The starting design is a 71-residue minibinder that lays two helices against a VapC family toxin from a type II toxin-antitoxin system of unclassified Theionarchaea.

Target sequence, possibly a single domain: MDFVMDANVLGEACKNNEKAVELLSRIRNHQVIYCTEIFDEYKPLSKKRSCKNPRLIQEWLHDLITKSGYGKKIKINENINSCFRRLVKRRKFKRKDIIYINTAQKTNDKLLIAFEWHFRNADRCISELKIKRLDLENALDIM

Starting binder: NEEAQERLFSAYLDELDALFDRQRRRRRRVRRRYGRSRRQRRLLRALNEEKDREHDAKQRAYDAELARLAA

On the binder's first helix, Phe9, Tyr12, Leu13 and Leu16 cover a hydrophobic patch around the target's Phe39, Leu61 and Ile65, while Asp14 and Asp17 pair with the target's Lys47, and Asp17 also with Lys43. The second helix makes more polar contacts, including those with the target's Tyr34, Thr36 and Lys73. All structures and binding effects described here are predicted by computation and have not been measured. Each variant mutates the current lead, initially this design, and is compared with it.

## Positions 17 and 59

Here mutating aspartate 17 and glutamine 59 to tryptophan sharply lowers predicted binding. Asp17 bridges the target's Lys43 and Lys47, and Gln59 hydrogen-bonds to its Tyr34. The variant has no reliable bound structure; lost charge pairing or added bulk could be responsible.

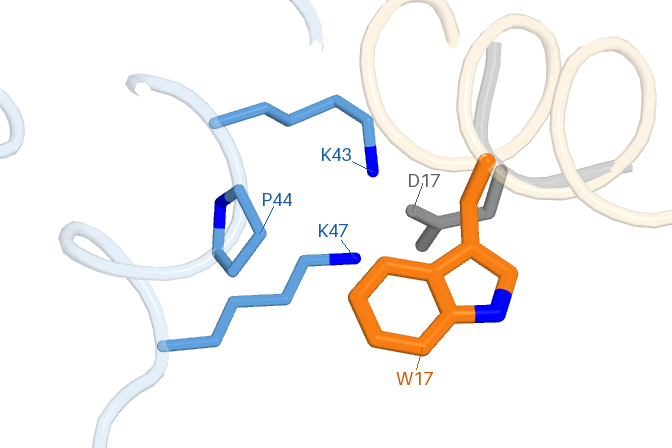
Aspartate 17 to tryptophan, overlaid on the earlier pose near target Lys43 and Lys47, with the old side chain gray, the new one orange and target residues blue. The close-ups each come from a single predicted structure, whose polar contacts are dashed; some don't hold up in repeat predictions, and the text doesn't count them.

## Positions 9 and 51

Changing phenylalanine 9 to threonine and lysine 51 to serine badly hurts modelled binding. Phe9 rests on the target's Leu61, His62 and Ile65, and Lys51 on its Thr36 and Glu37. Both replacements are shorter and probably cover less surface, though their placement is uncertain.

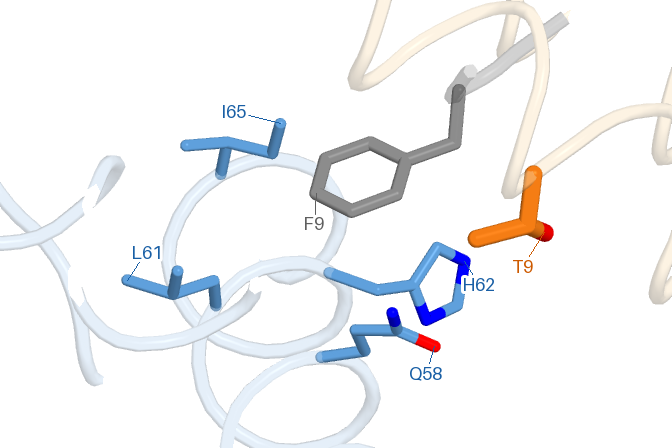
Phenylalanine 9 to threonine, near target Leu61, His62 and Ile65.

## Positions 9, 20 and 62

The binder is changed by phenylalanine 9 to arginine, phenylalanine 20 to leucine and tyrosine 62 to arginine. A severe predicted impairment follows, with no dependable pose. Phe20 lies against the target's Thr36, Asp40 and Lys43, while Phe9 and Tyr62 both meet its His62 and Ile65. Charges may suit that largely nonpolar patch poorly, but no mutation is isolated.

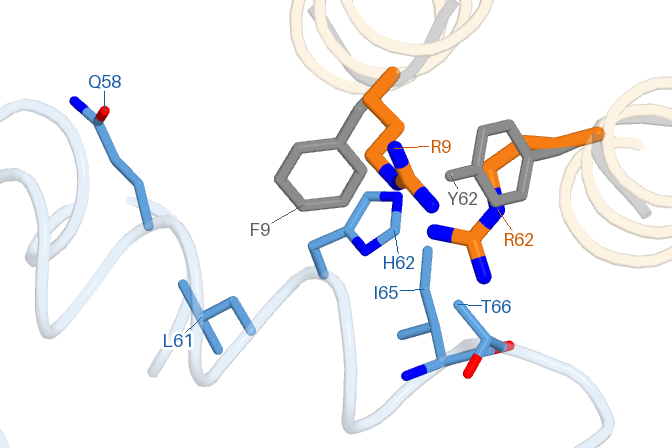
Phenylalanine 9 and tyrosine 62 to arginine, overlaid on the earlier pose near target His62 and Ile65.

## Position 59

Here glutamine 59 to lysine greatly raises predicted binding. The second-helix residue gives up its hydrogen bond to the target's Tyr34, instead packing against Ile65 and hydrogen-bonding to that residue's backbone. Lysine's long carbon chain and terminal amine plausibly serve both purposes. Although binder Tyr12 loses contact with target Phe39, and binder Leu66 with target Thr66, this variant becomes the current lead.

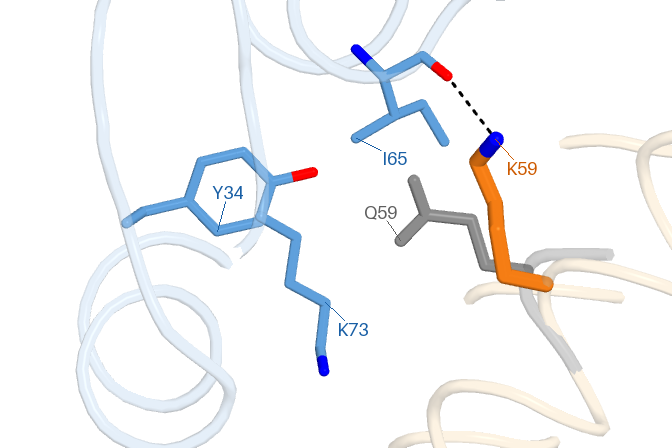
Glutamine 59 to lysine, near target Tyr34, Ile65 and Lys73.

## Position 27

Mutating arginine 27 to isoleucine strongly hurts computed binding and leaves the complex unresolved. This first-helix arginine only grazes the target's Glu78, so its contacts do not explain so large a loss.

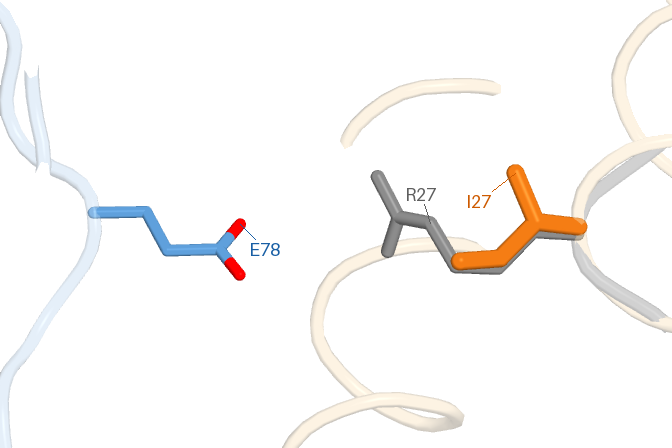
Arginine 27 to isoleucine, overlaid on the earlier pose near target Glu78.

## Positions 27 and 45

The binder takes arginine 27 to alanine and arginine 45 to lysine, and a large predicted impairment follows. Arg27 is peripheral and Arg45 has no stable contact with the target, leaving the loss of a credible pose unexplained.

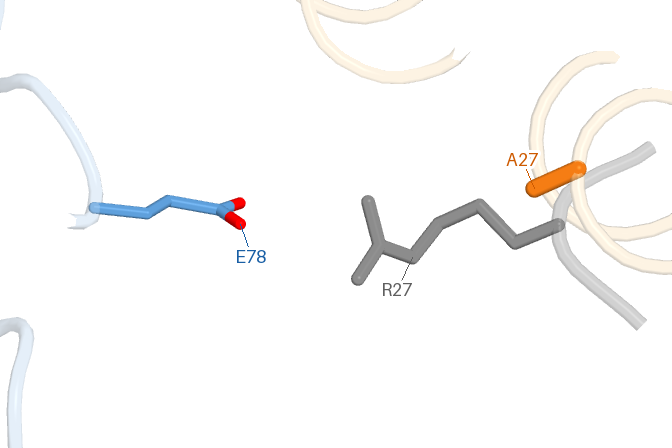
Arginine 27 to alanine, near target Glu78.

## Positions 9, 16 and 51

Here phenylalanine 9 to tryptophan, leucine 16 to proline and lysine 51 to isoleucine steeply lower modelled binding. No reliable pose remains. Proline may disrupt the first helix where Leu16 meets the target's Phe39 and Lys43. Isoleucine cannot keep the lead's salt bridge from Lys51 to target Asp40, and tryptophan may crowd the Phe9 site.

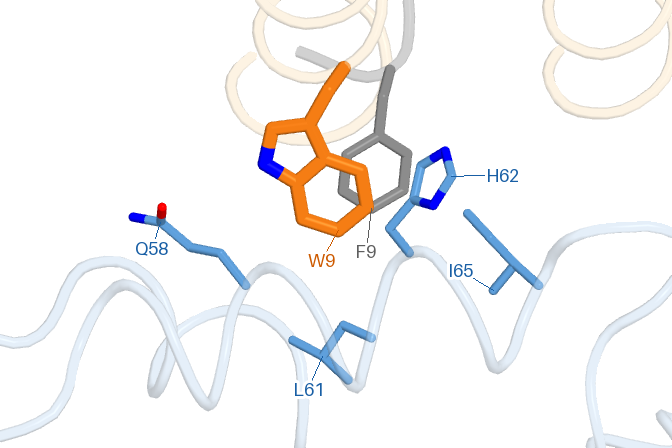
Phenylalanine 9 to tryptophan, near target Leu61, His62 and Ile65.

## Position 56

Changing aspartate 56 to asparagine greatly hurts predicted binding, and the bound arrangement becomes uncertain. The mutation preserves size but removes the charge that pairs with the target's Lys73, suggesting that this lead depends on that salt bridge.

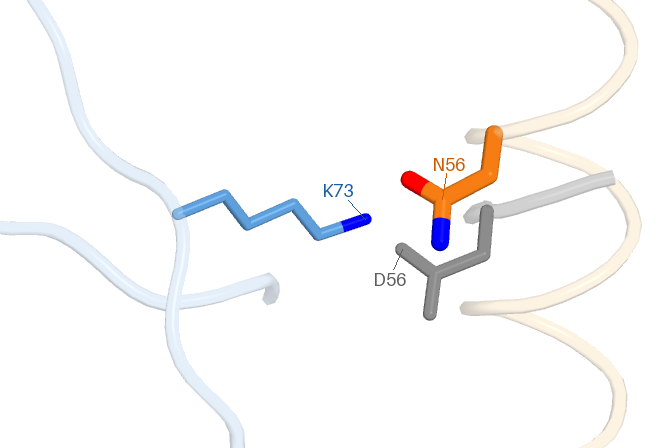
Aspartate 56 to asparagine, near target Lys73.

## Positions 49 and 52

The binder receives glutamate 49 to lysine and aspartate 52 to glutamate. Severe computed impairment follows, without a trustworthy pose. Glu49 brushes the target's Lys75, which a lysine might repel. Asp52 engages the target's Thr36 and Lys73, and an extra methylene could misplace its carboxylate.

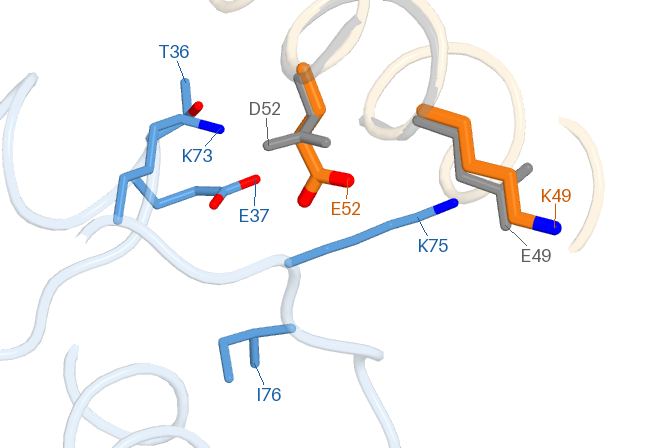
Glutamate 49 to lysine and aspartate 52 to glutamate, overlaid on the earlier pose near target Thr36, Lys73 and Lys75.

## Position 24

Here arginine 24 to methionine sharply lowers predicted binding, leaving no convincing complex. Methionine cannot reproduce this first-helix residue's salt bridge to the target's Asp40, which may leave the acid short of a polar partner.

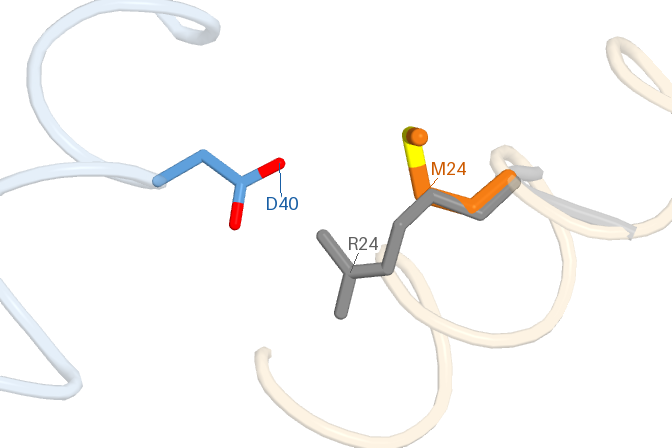
Arginine 24 to methionine, overlaid on the earlier pose near target Asp40.

## Positions 6 and 49

Changing glutamate 6 to arginine and glutamate 49 to aspartate helps modelled binding. Asp49 packs against the target's Lys75 and forms a salt bridge where glutamate scarcely reached it, and binder Tyr62 gains contact with target Thr66. Position 6, previously without a lasting contact, now places a like charge near the target's Arg55. The new bridge is the likelier benefit, though neither mutation is tested alone. Both enter the current lead.

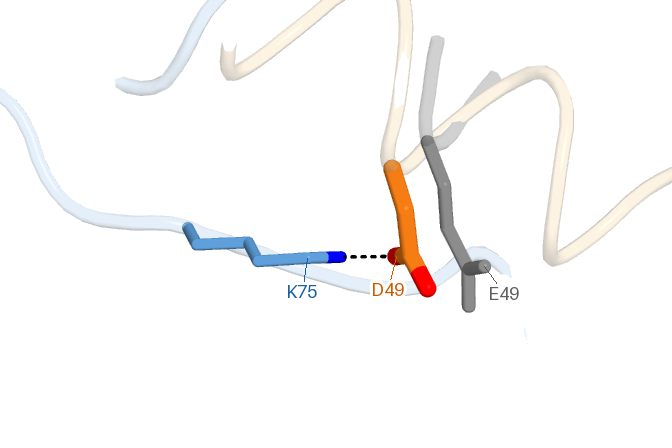
Glutamate 49 to aspartate, near target Lys75.

## Positions 20 and 51

The binder is changed by phenylalanine 20 to leucine and lysine 51 to histidine, and predicted enhancement follows. Leu20 retains only the contact with the target's Asp40. His51 hydrogen-bonds to that same acid, replacing lysine's contacts in this lead with target Thr36 and Glu37. Binder Arg24 loses its bridge to Asp40, and Asp49 and Asp52 stop packing on target Lys75. The smaller leucine may make room for histidine to take over as Asp40's partner. Both mutations are carried forward.

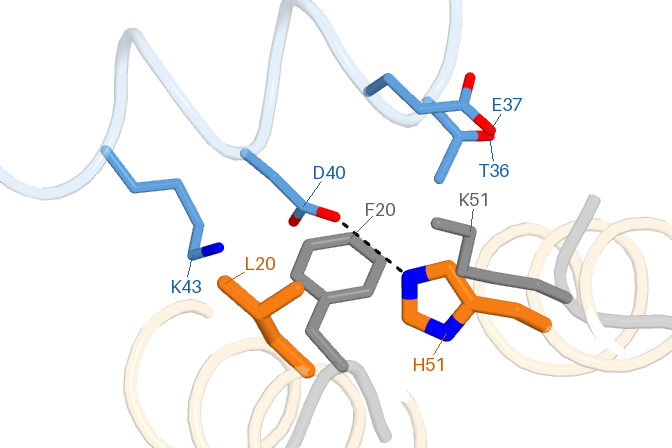
Phenylalanine 20 to leucine and lysine 51 to histidine, near target Thr36, Glu37 and Asp40.

## Position 39

Here arginine 39 to lysine keeps predicted binding about steady. The charge is conserved and neither side chain consistently touches the target. The current lead retains arginine.

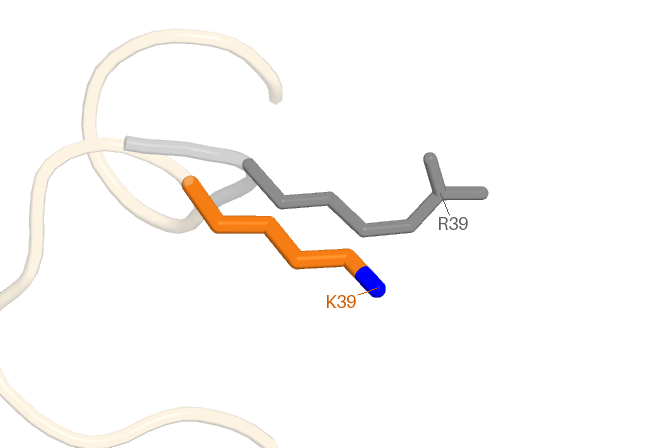
Arginine 39 to lysine, with no target residue close enough to draw.

## Positions 9, 13 and 59

Mutating phenylalanine 9 to tryptophan, leucine 13 to tyrosine and lysine 59 to glutamate badly hurts computed binding, and no pose is secure. Larger rings may crowd the first helix's packing, including Leu13's place against the target's Phe39, Lys43 and Lys47. Glutamate also cannot donate Lys59's hydrogen bond to the backbone of target Ile65.

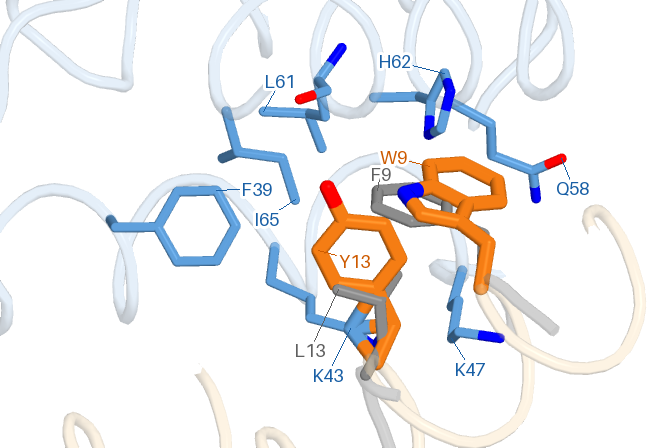
Leucine 13 to tyrosine and phenylalanine 9 to tryptophan, near target Phe39, Lys47, Leu61 and Ile65.

## Positions 13 and 14

The binder takes histidine in place of both leucine 13 and aspartate 14. A large predicted impairment follows, with no reliable placement. Histidine is more polar than the leucine beside the target's Phe39 and lacks the negative charge that pairs with its Lys47; either difference could matter.

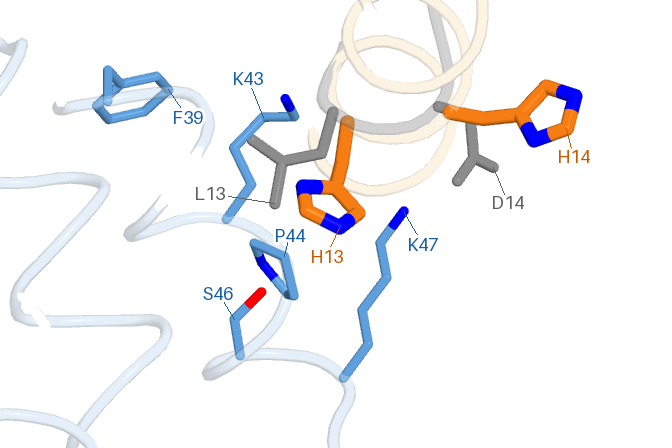
Leucine 13 and aspartate 14 to histidine, overlaid on the earlier pose near target Phe39, Lys43 and Lys47.

## Position 52

Here aspartate 52 to glutamine greatly lowers modelled binding. Glutamine packs on the target's Lys75 but loses both the hydrogen bond to Thr36 and the salt bridge to Lys73. Together with the earlier glutamate variant, this suggests that aspartate's short reach matters.

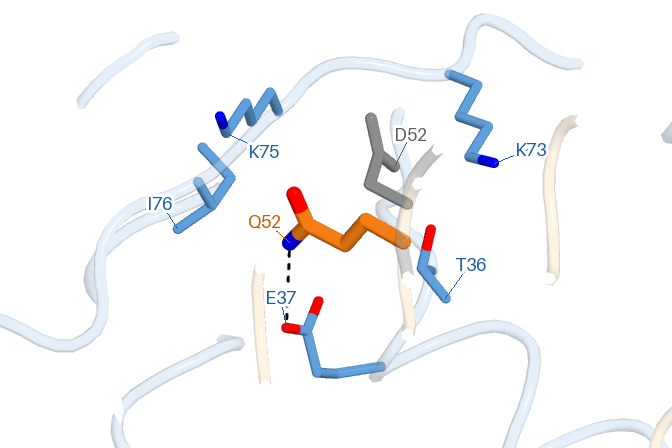
Aspartate 52 to glutamine, near target Thr36, Lys73 and Lys75.

## Positions 27, 56 and 63

Changing arginine 27 to histidine, aspartate 56 to asparagine and aspartate 63 to isoleucine helps predicted binding, and all three are retained. His27 abandons the salt bridge that Arg27 makes with target Glu78 in this lead. Asn56 holds target Lys73 through a hydrogen bond instead of a salt bridge, and position 63 shifts its glancing contact from target Lys67 to Ile65.

Binder Asp52 trades its Lys73 bridge for packing on target Lys75, while binder Lys59 trades its backbone hydrogen bond for one to target Tyr34. These exchanges do not clearly explain the gain. Since Asn56 alone is strongly unfavorable in an earlier lead, its effect evidently depends on context.

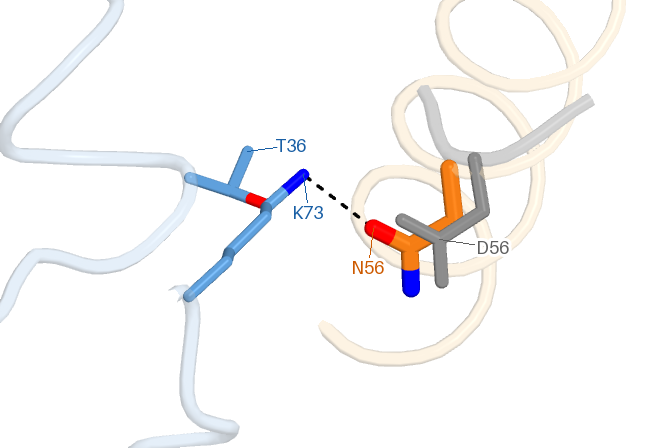
Aspartate 56 to asparagine, near target Thr36 and Lys73.

## What the target favors

This last variant is the best overall, with a confidently modelled interface and far better predicted binding than the start.

Final binder: NEEAQRRLFSAYLDELDALLDRQRRRHRRVRRRYGRSRRQRRLLRALNDEHDREHNAKKRAYIAELARLAA

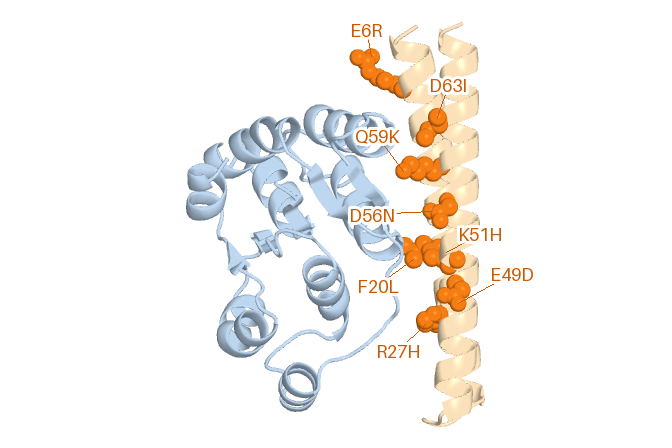
The final complex, with the target pale blue, the binder pale orange and side chains differing from the start as orange spheres.

The predictions favor a hydrophobic face of binder Phe9, Tyr12, Leu13 and Leu16 over the target's Phe39, Leu61 and Ile65, with Asp14 and Asp17 meeting its Lys43 and Lys47. Binder Lys59, the only isolated improvement, suggests a long hydrogen-bond donor beside target Ile65 and Tyr34, with binder Tyr62 engaging target His62.

The target's Asp40 appears to want a polar partner, supplied by binder His51 and His55 beside Leu20. Short acids at binder positions 49 and 52 suit target Lys75 and Thr36, and position 56 should accept a bond from target Lys73. The predictions disfavor lengthening Asp52 or removing a charge pair without compensation. They also caution against proline, polar groups or extra bulk in the hydrophobic face, although that evidence comes only from combined mutations.